Substitutions in a nanobody designed against a PWWP domain-containing protein

The target was a PWWP domain-containing protein from Pancrustacea.

Target sequence: MTEGYKLGDLVWAKMKGFSPWPGRVSIPTPELKHPKKGMSVQCIYFFGTNNYAWIEEHNIKPYQEHKEQLIKSSKSAAFKEACNQIEDYIVHPEVR

Starting nanobody (VHH), numbered sequentially along the chain: QVQLQESGGGLVQAGGSLRLSCAASGSGIKLNSMGWYRQAPGKQRELVAVIFGSLTNYADSVKGRFTISRDNAKNTVYLQMDSLRPEDTAVYYCNAISYEYRPKEYWGQGTQVTVSS

Computed backbone of the complex, before any changes:
Amino acid sequence: MTEGYKLGDLVWAKMKGFSPWPGRVSIPTPELKHPKKGMSVQCIYFFGTNNYAWIEEHNIKPYQEHKEQLIKSSKSAAFKEACNQIEDYIVHPEVR
Amino acid sequence: QVQLQESGGGLVQAGGSLRLSCAASGSGIKLNSMGWYRQAPGKQRELVAVIFGSLTNYADSVKGRFTISRDNAKNTVYLQMDSLRPEDTAVYYCNAISYEYRPKEYWGQGTQVTVSS
């Protein structure tokens, strides 16, 4: 892998205080500033939250490759709903 | 720079309640998450609660007793602490993270919470 992540890639993203969370590489909202060129961050849409954030690439993992372990990361209702949403998105992708 | 100021700590009897507040001030950096950590003497700092948009997470030891909330217009996070126990005694630190460019973490100076039996 020489280029990292691309727009639309499905991922697990790690934020402090939360389990790894299902997300999608996305175009930033107008409220987010654009990072300088060469920064190793991706704008992540977090399923189940309607939130976006710039996440460092080392805190991101490919979704399908890590699903078997990471889908068990939390028992919270919010996490389960987020996992349901990314699975539904895989079947019914929608433009945001 | 962002500065975080905690308030609302103090001494309370077991079974009582306290409400912590943490106000963020400084430049117009968006703070994507805010939360509370605590540290008792001789122990490592541990997560108490964190909020990211509508998403919240709590330490198991405080679930059902503590509630985190946030006023985005005031850049202020709150921790309602009910049914307090002596083991909740600690310095409580406000934490905030901006994800606008790259993660940038900010900490408050802490506020003491002491729960007597």

All structures and binding outcomes below were computed, and none was measured.

Design 1. N57Q lengthened an amide side chain in the binder's CDR2. N57 had hydrogen-bonded to the backbone of target G17 and rested against target F18. Predicted binding fell relative to the starting design, which remained the incumbent (the best design so far). Q57 kept the F18 contact but lost the hydrogen bond, probably because the extra methylene carried the amide out of position.

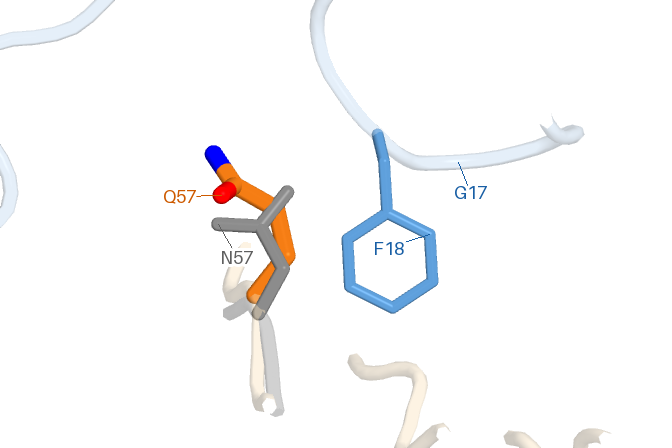
N57Q near target G17 and F18, with the old side chain in gray, the new one in orange and target residues in blue. Throughout, dashed lines are the polar contacts of just the one model drawn; only those that persist from model to model count as bonds in the text.

Design 2. E105Y replaced a CDR3 glutamate that lay against target K16 and formed a salt bridge with it. With Y105 in place, the target was predicted to be engaged less well than by the incumbent, which was retained. The tyrosine made no stable contact with the target. Losing the negative charge that paired with the lysine was the likely cause.

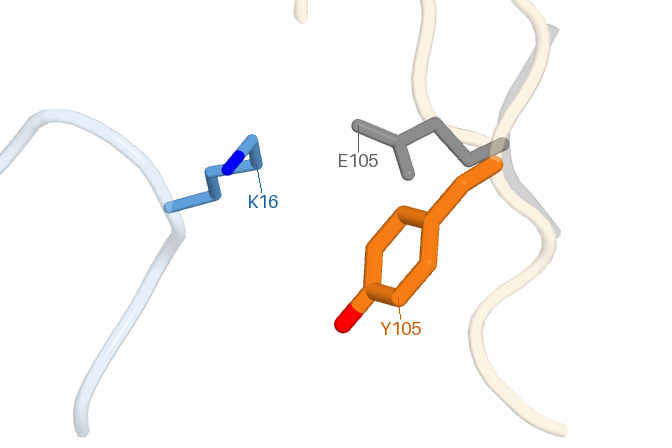
E105Y with target K16.

Design 3. L55T put a small polar residue in place of a CDR2 leucine that touched target F18, W21 and T49. Modelled engagement was reduced, and the substitution was dropped. T55 still met F18 and W21 but not T49, while binder F52 lost its contact with target F46 and its backbone hydrogen bond to target N51. Threonine probably covered this largely aromatic patch less well than the longer, nonpolar leucine.

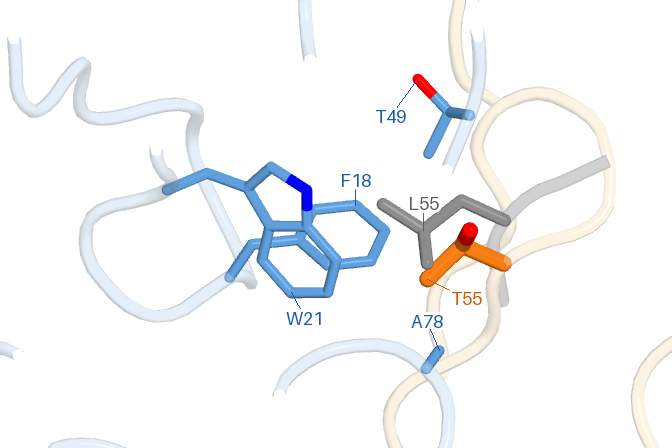
L55T with target F18, W21, T49 and A78.

Design 4. F52L exchanged a CDR2 aromatic ring for an aliphatic side chain. F52 had contacted target M15, F18, F46 and N51, and its backbone had hydrogen-bonded to N51. Predicted binding rose, and this design became the incumbent. L52 kept only the M15 and F18 contacts, while binder E100 gained one with target L32. The contacts alone did not explain the gain, although leucine may have fitted more easily against M15 and F18 than the rigid ring.

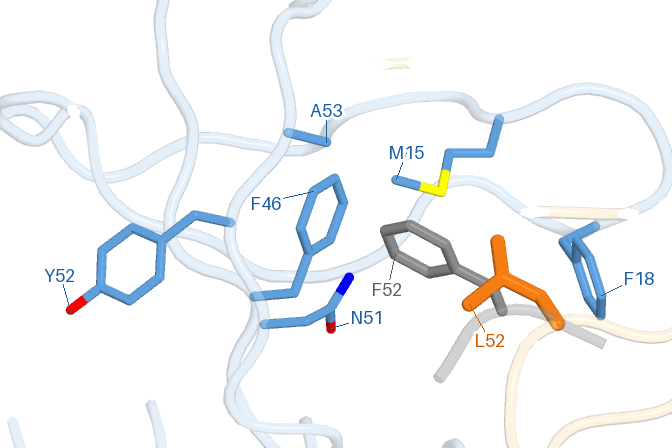
F52L with target M15, F18, F46, N51, Y52 and A53.

Design 5. L55I in CDR2 was combined with Y99F in CDR3. In the incumbent, binder L55 touched target F18 and W21. Binder Y99 lay against target M15, A53 and I55, hydrogen-bonded to the K16 backbone and paired backbone to backbone with W54. The pair was predicted to engage the target far less well and was discarded. No reliable binding geometry emerged. Removal of the tyrosine hydroxyl, altered branching at position 55, or both could have been responsible.

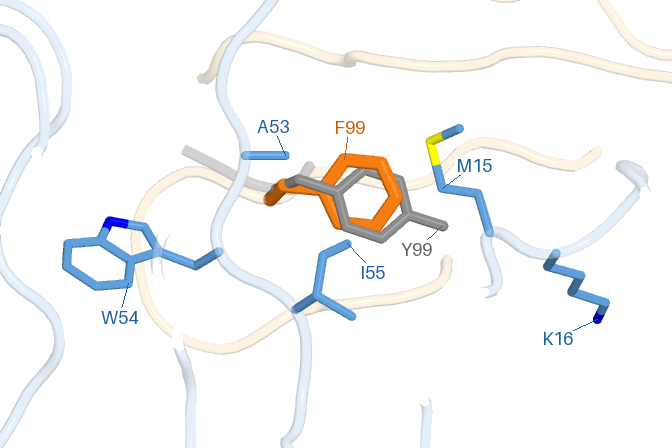
Y99F with target M15, K16, A53, W54 and I55.

Design 6. N57M made a nonpolar residue of the CDR2 asparagine that hydrogen-bonded to the backbone of target G17 and touched F18. The computed effect on engagement was a large reduction, and N57 was kept. The variant could not be placed on the target with confidence. Methionine cannot replace the amide's hydrogen bond, so the result agreed with design 1 in suggesting a need for a short polar side chain here.

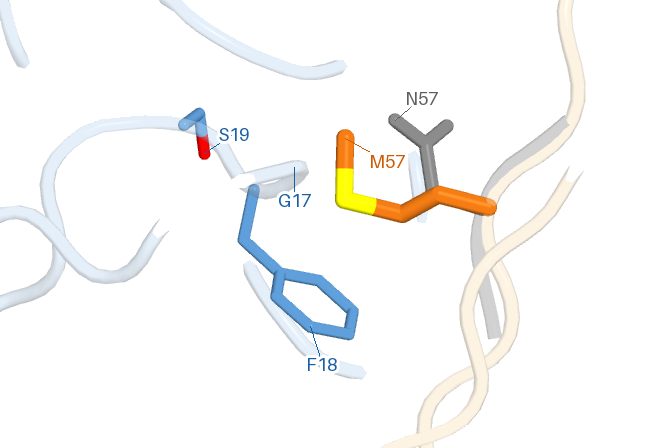
N57M, overlaid on the earlier design's pose, with target G17, F18 and S19.

Design 7. Y99W, on its own, enlarged the CDR3 ring that contacted target M15, A53 and I55 and hydrogen-bonded to the K16 backbone. Predicted binding dropped sharply, leaving the incumbent unchanged. W99 preserved the M15 and A53 contacts and the backbone pairing with target W54, but lost I55 and the bond to K16. The indole probably could not offer a hydrogen-bonding group where tyrosine had held its hydroxyl.

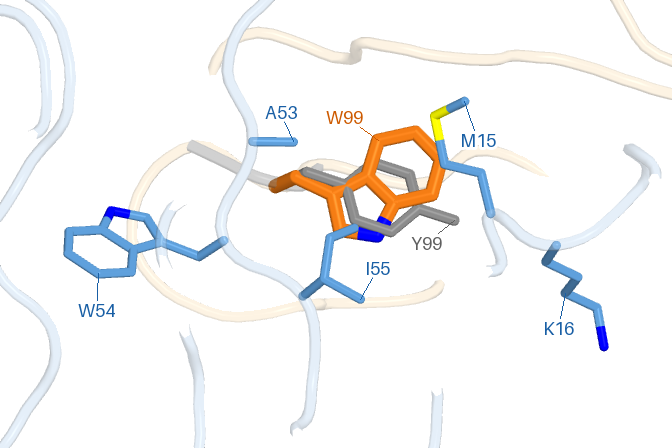
Y99W with target M15, K16, A53, W54 and I55.

Design 8. Y101E introduced a negative charge at a CDR3 position where tyrosine touched target K33. With E101, the target was predicted to be engaged better than by the incumbent, and the substitution was carried forward with F52L. The glutamate also touched K33, but no salt bridge appeared. A general attraction to the target loop bearing K33 and K36 was plausible, though the unchanged contact could not establish it.

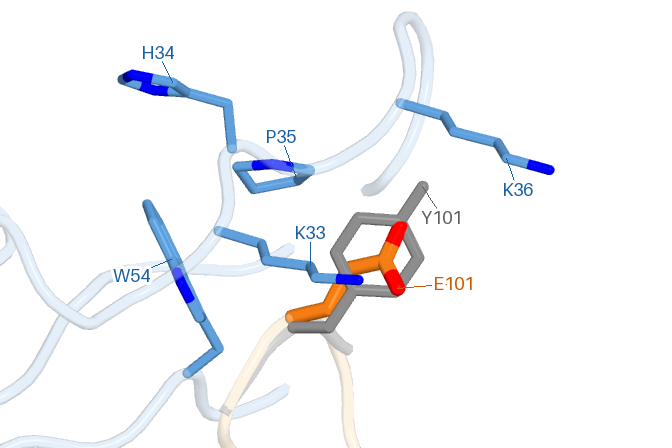
Y101E with target K33, H34, P35, K36 and W54.

Design 9. L55F placed an aromatic ring at the CDR2 position where leucine met target F18 and W21. Modelled engagement was greatly reduced, so L55 stayed. F55 left both aromatic partners and instead contacted target T49 and the helix residue A78. The ring was probably too bulky for the leucine's site, and its new contacts apparently did not compensate.

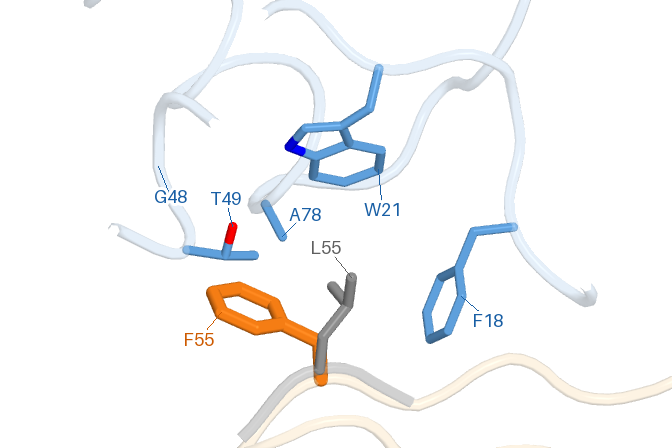
L55F with target F18, W21, G48, T49 and A78.

Design 10. L52V was paired with Y99F. Binder L52 had contacted target M15 and F18, and binder Y99 had held its ring against M15, A53 and I55 while hydrogen-bonding to K16 and W54. Predicted binding was far below that of the incumbent, and neither substitution was kept. The model gave no dependable arrangement of the complex. Y99F was shared with design 5, which cast suspicion on the missing hydroxyl, but it was never tested alone, and the shorter valine may also have mattered.

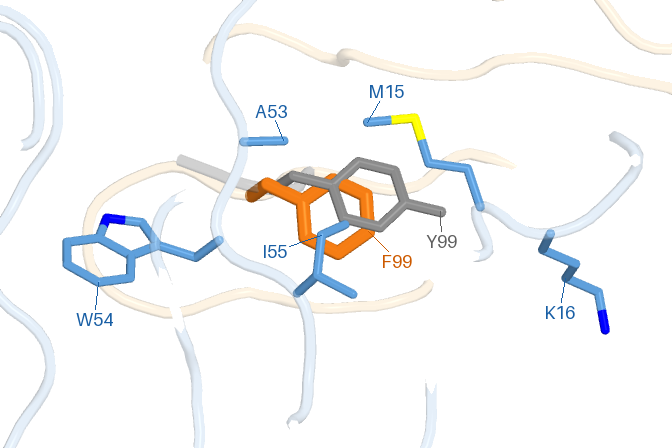
Y99F, overlaid on the earlier design's pose, with target M15, K16, A53, W54 and I55.

Design 11. I51G and L52G removed adjacent side chains from CDR2. I51 had only grazed target F18, whereas L52 had rested on M15 and F18. With both glycines present, the target was expected to be engaged far less well, and the incumbent stood. The position of the binder became uncertain. The pair removed nonpolar surface and probably loosened the loop, but the contribution of each substitution could not be separated.

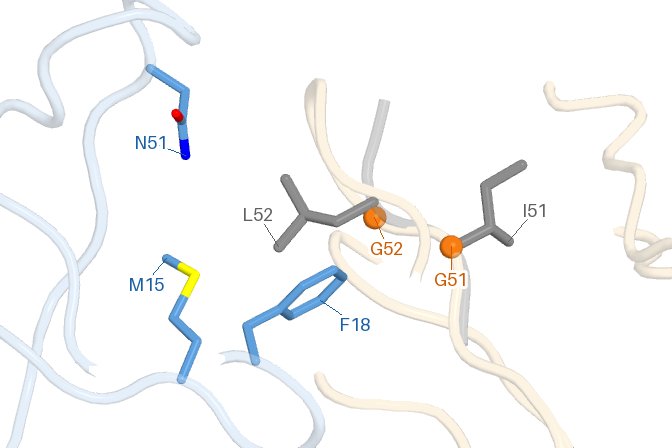
I51G and L52G, overlaid on the earlier design's pose, with target M15, F18 and N51.

Design 12. Y99M and E101L altered CDR3 together. Y99 had contacted target M15, A53 and I55 and hydrogen-bonded to K16 and W54, while E101 had touched K33. Computed engagement was much reduced, and the design was set aside. No binding mode was predicted with confidence. The loss of the ring and hydroxyl at 99, or of the charge at 101, could each have contributed.

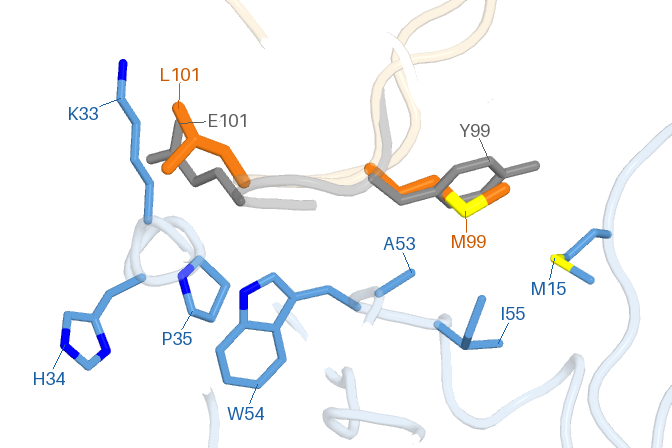
Y99M and E101L with target M15, K33, H34, P35, A53, W54 and I55.

Design 13. R102W replaced a CDR3 arginine that lay against target M39. Predicted binding was about level with the incumbent, which kept R102. W102 likewise contacted M39. Both side chains can present nonpolar surface to a methionine, which suggested that the arginine's charge mattered little here.

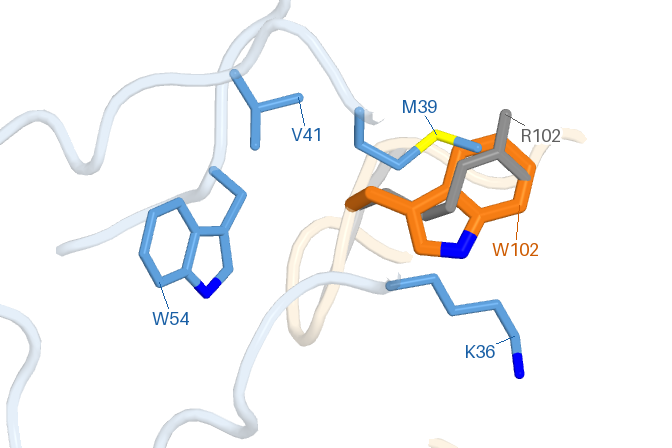
R102W with target K36, M39, V41 and W54.

Design 14. T56H in CDR2 accompanied I97L in CDR3. T56 had made only marginal contact with target F18, and I97 had rested against target K16. The variant was predicted to engage the target far less well than the incumbent and was not kept. H56 still only brushed F18, and L97 still met K16. These contacts did not account for the decline, and neither substitution could be singled out.

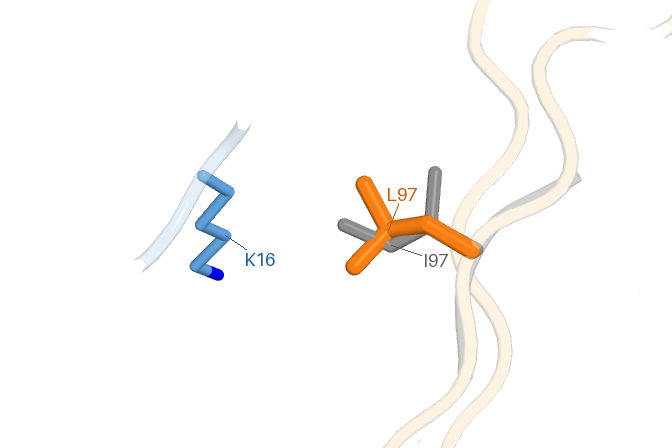
I97L with target K16.

Design 15. I97V and E100I were made together in CDR3. I97 had contacted target K16, and E100 had formed a backbone-to-backbone hydrogen bond with target K33. Modelled engagement improved, and this design became the incumbent. V97 kept the K16 contact, and binder N95 gained one. I100 preserved the bond to K33, added contacts with target L32 and K33, and hydrogen-bonded through its backbone to target W54. Isoleucine may have suited L32 and the aliphatic stem of K33, while valine may have eased the fit around K16, but neither was tested alone.

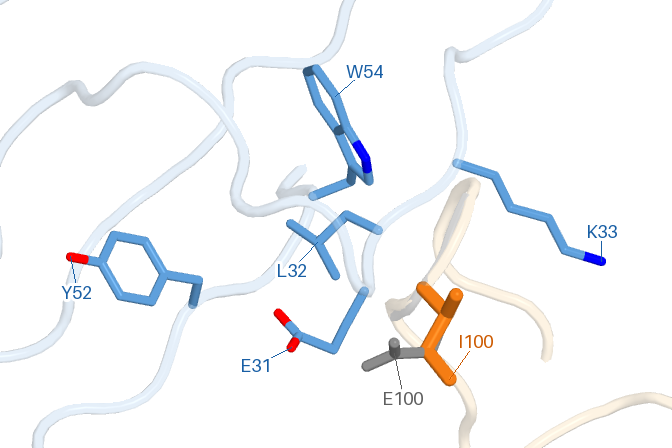
E100I with target E31, L32, K33, Y52 and W54.

Design 16. L55M was combined with Y99W. Binder L55 had touched target F18, W21 and T49, and binder Y99 had retained its contacts with M15, A53 and I55 and its hydrogen bonds to K16 and W54. Predicted binding fell steeply, and the incumbent was retained. M55 kept the leucine's partners and also reached target A78. W99 kept the tyrosine's interactions except for the bond to the K16 backbone. That bond was also lost in design 7, making Y99W the likelier cause and leaving the effect of L55M unresolved.

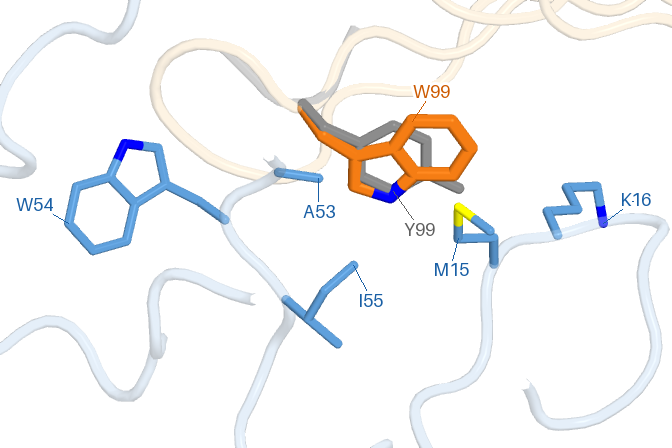
Y99W with target M15, K16, A53, W54 and I55.

Design 17. N57Y put a large aromatic residue in place of the CDR2 asparagine that hydrogen-bonded to the backbone of target G17 and contacted F18. With Y57, the target was predicted to be engaged far less well, and the substitution was rejected. No trustworthy model of the complex resulted. Tyrosine can donate a hydrogen bond, but its hydroxyl probably lay too far out to take over from the short amide.

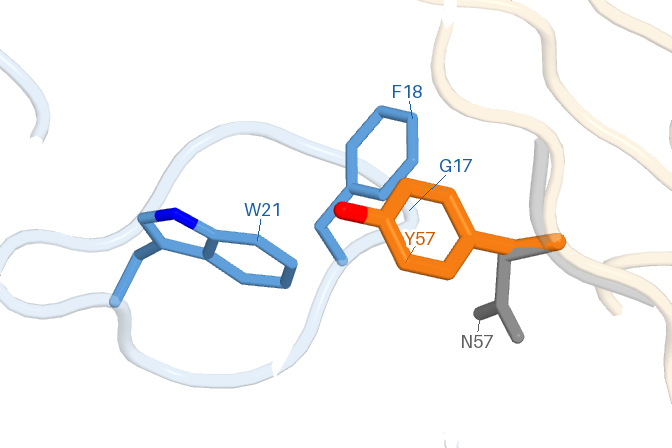
N57Y, overlaid on the earlier design's pose, with target G17, F18 and W21.

The best design overall was design 15, carrying F52L, I97V, E100I and Y101E. It had a confidently modelled interface and was predicted to bind far better than the starting nanobody.

Final sequence: QVQLQESGGGLVQAGGSLRLSCAASGSGIKLNSMGWYRQAPGKQRELVAVILGSLTNYADSVKGRFTISRDNAKNTVYLQMDSLRPEDTAVYYCNAVSYIERPKEYWGQGTQVTVSS

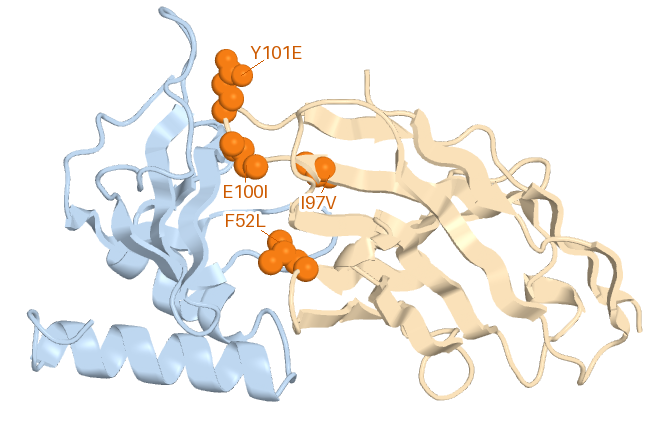
The final complex, with the target in pale blue, the binder in pale orange and the side chains that differ from the start as orange spheres.

The predictions favored a binder that closely surrounded the target's M15–F18 loop. Target K16 was met by binder Y37, N95, V97 and W107 and by a salt bridge from E105, where an acidic side chain was preferred to tyrosine. Target G17 and F18 were covered by binder L47, V50, L52, L55 and N57. Medium-sized aliphatic side chains suited this surface: leucine was preferred to phenylalanine at 52, and to both threonine and phenylalanine at 55. Position 57 favored asparagine, whose short amide reached the G17 backbone.

In CDR3, the predictions favored tyrosine at 99, which combined nonpolar contact with target M15, A53 and I55 with hydrogen bonds to the K16 and W54 backbones. Beside the target's L32–K33 loop, they favored glutamate at 101 and isoleucine at 100, the latter only as tested with valine at 97. Position 102 accepted either arginine or tryptophan against target M39.

The changes to avoid, on these predictions, were longer side chains at 57, tryptophan at 99, a ring or a small polar residue at 55, and loss of the charge at 105. Phenylalanine or methionine at 99, valine at 52, isoleucine or methionine at 55, leucine at 101, glycines at 51 and 52, and T56H with I97L also appeared in designs with much weaker predicted binding, although only in pairs that left their individual effects unknown.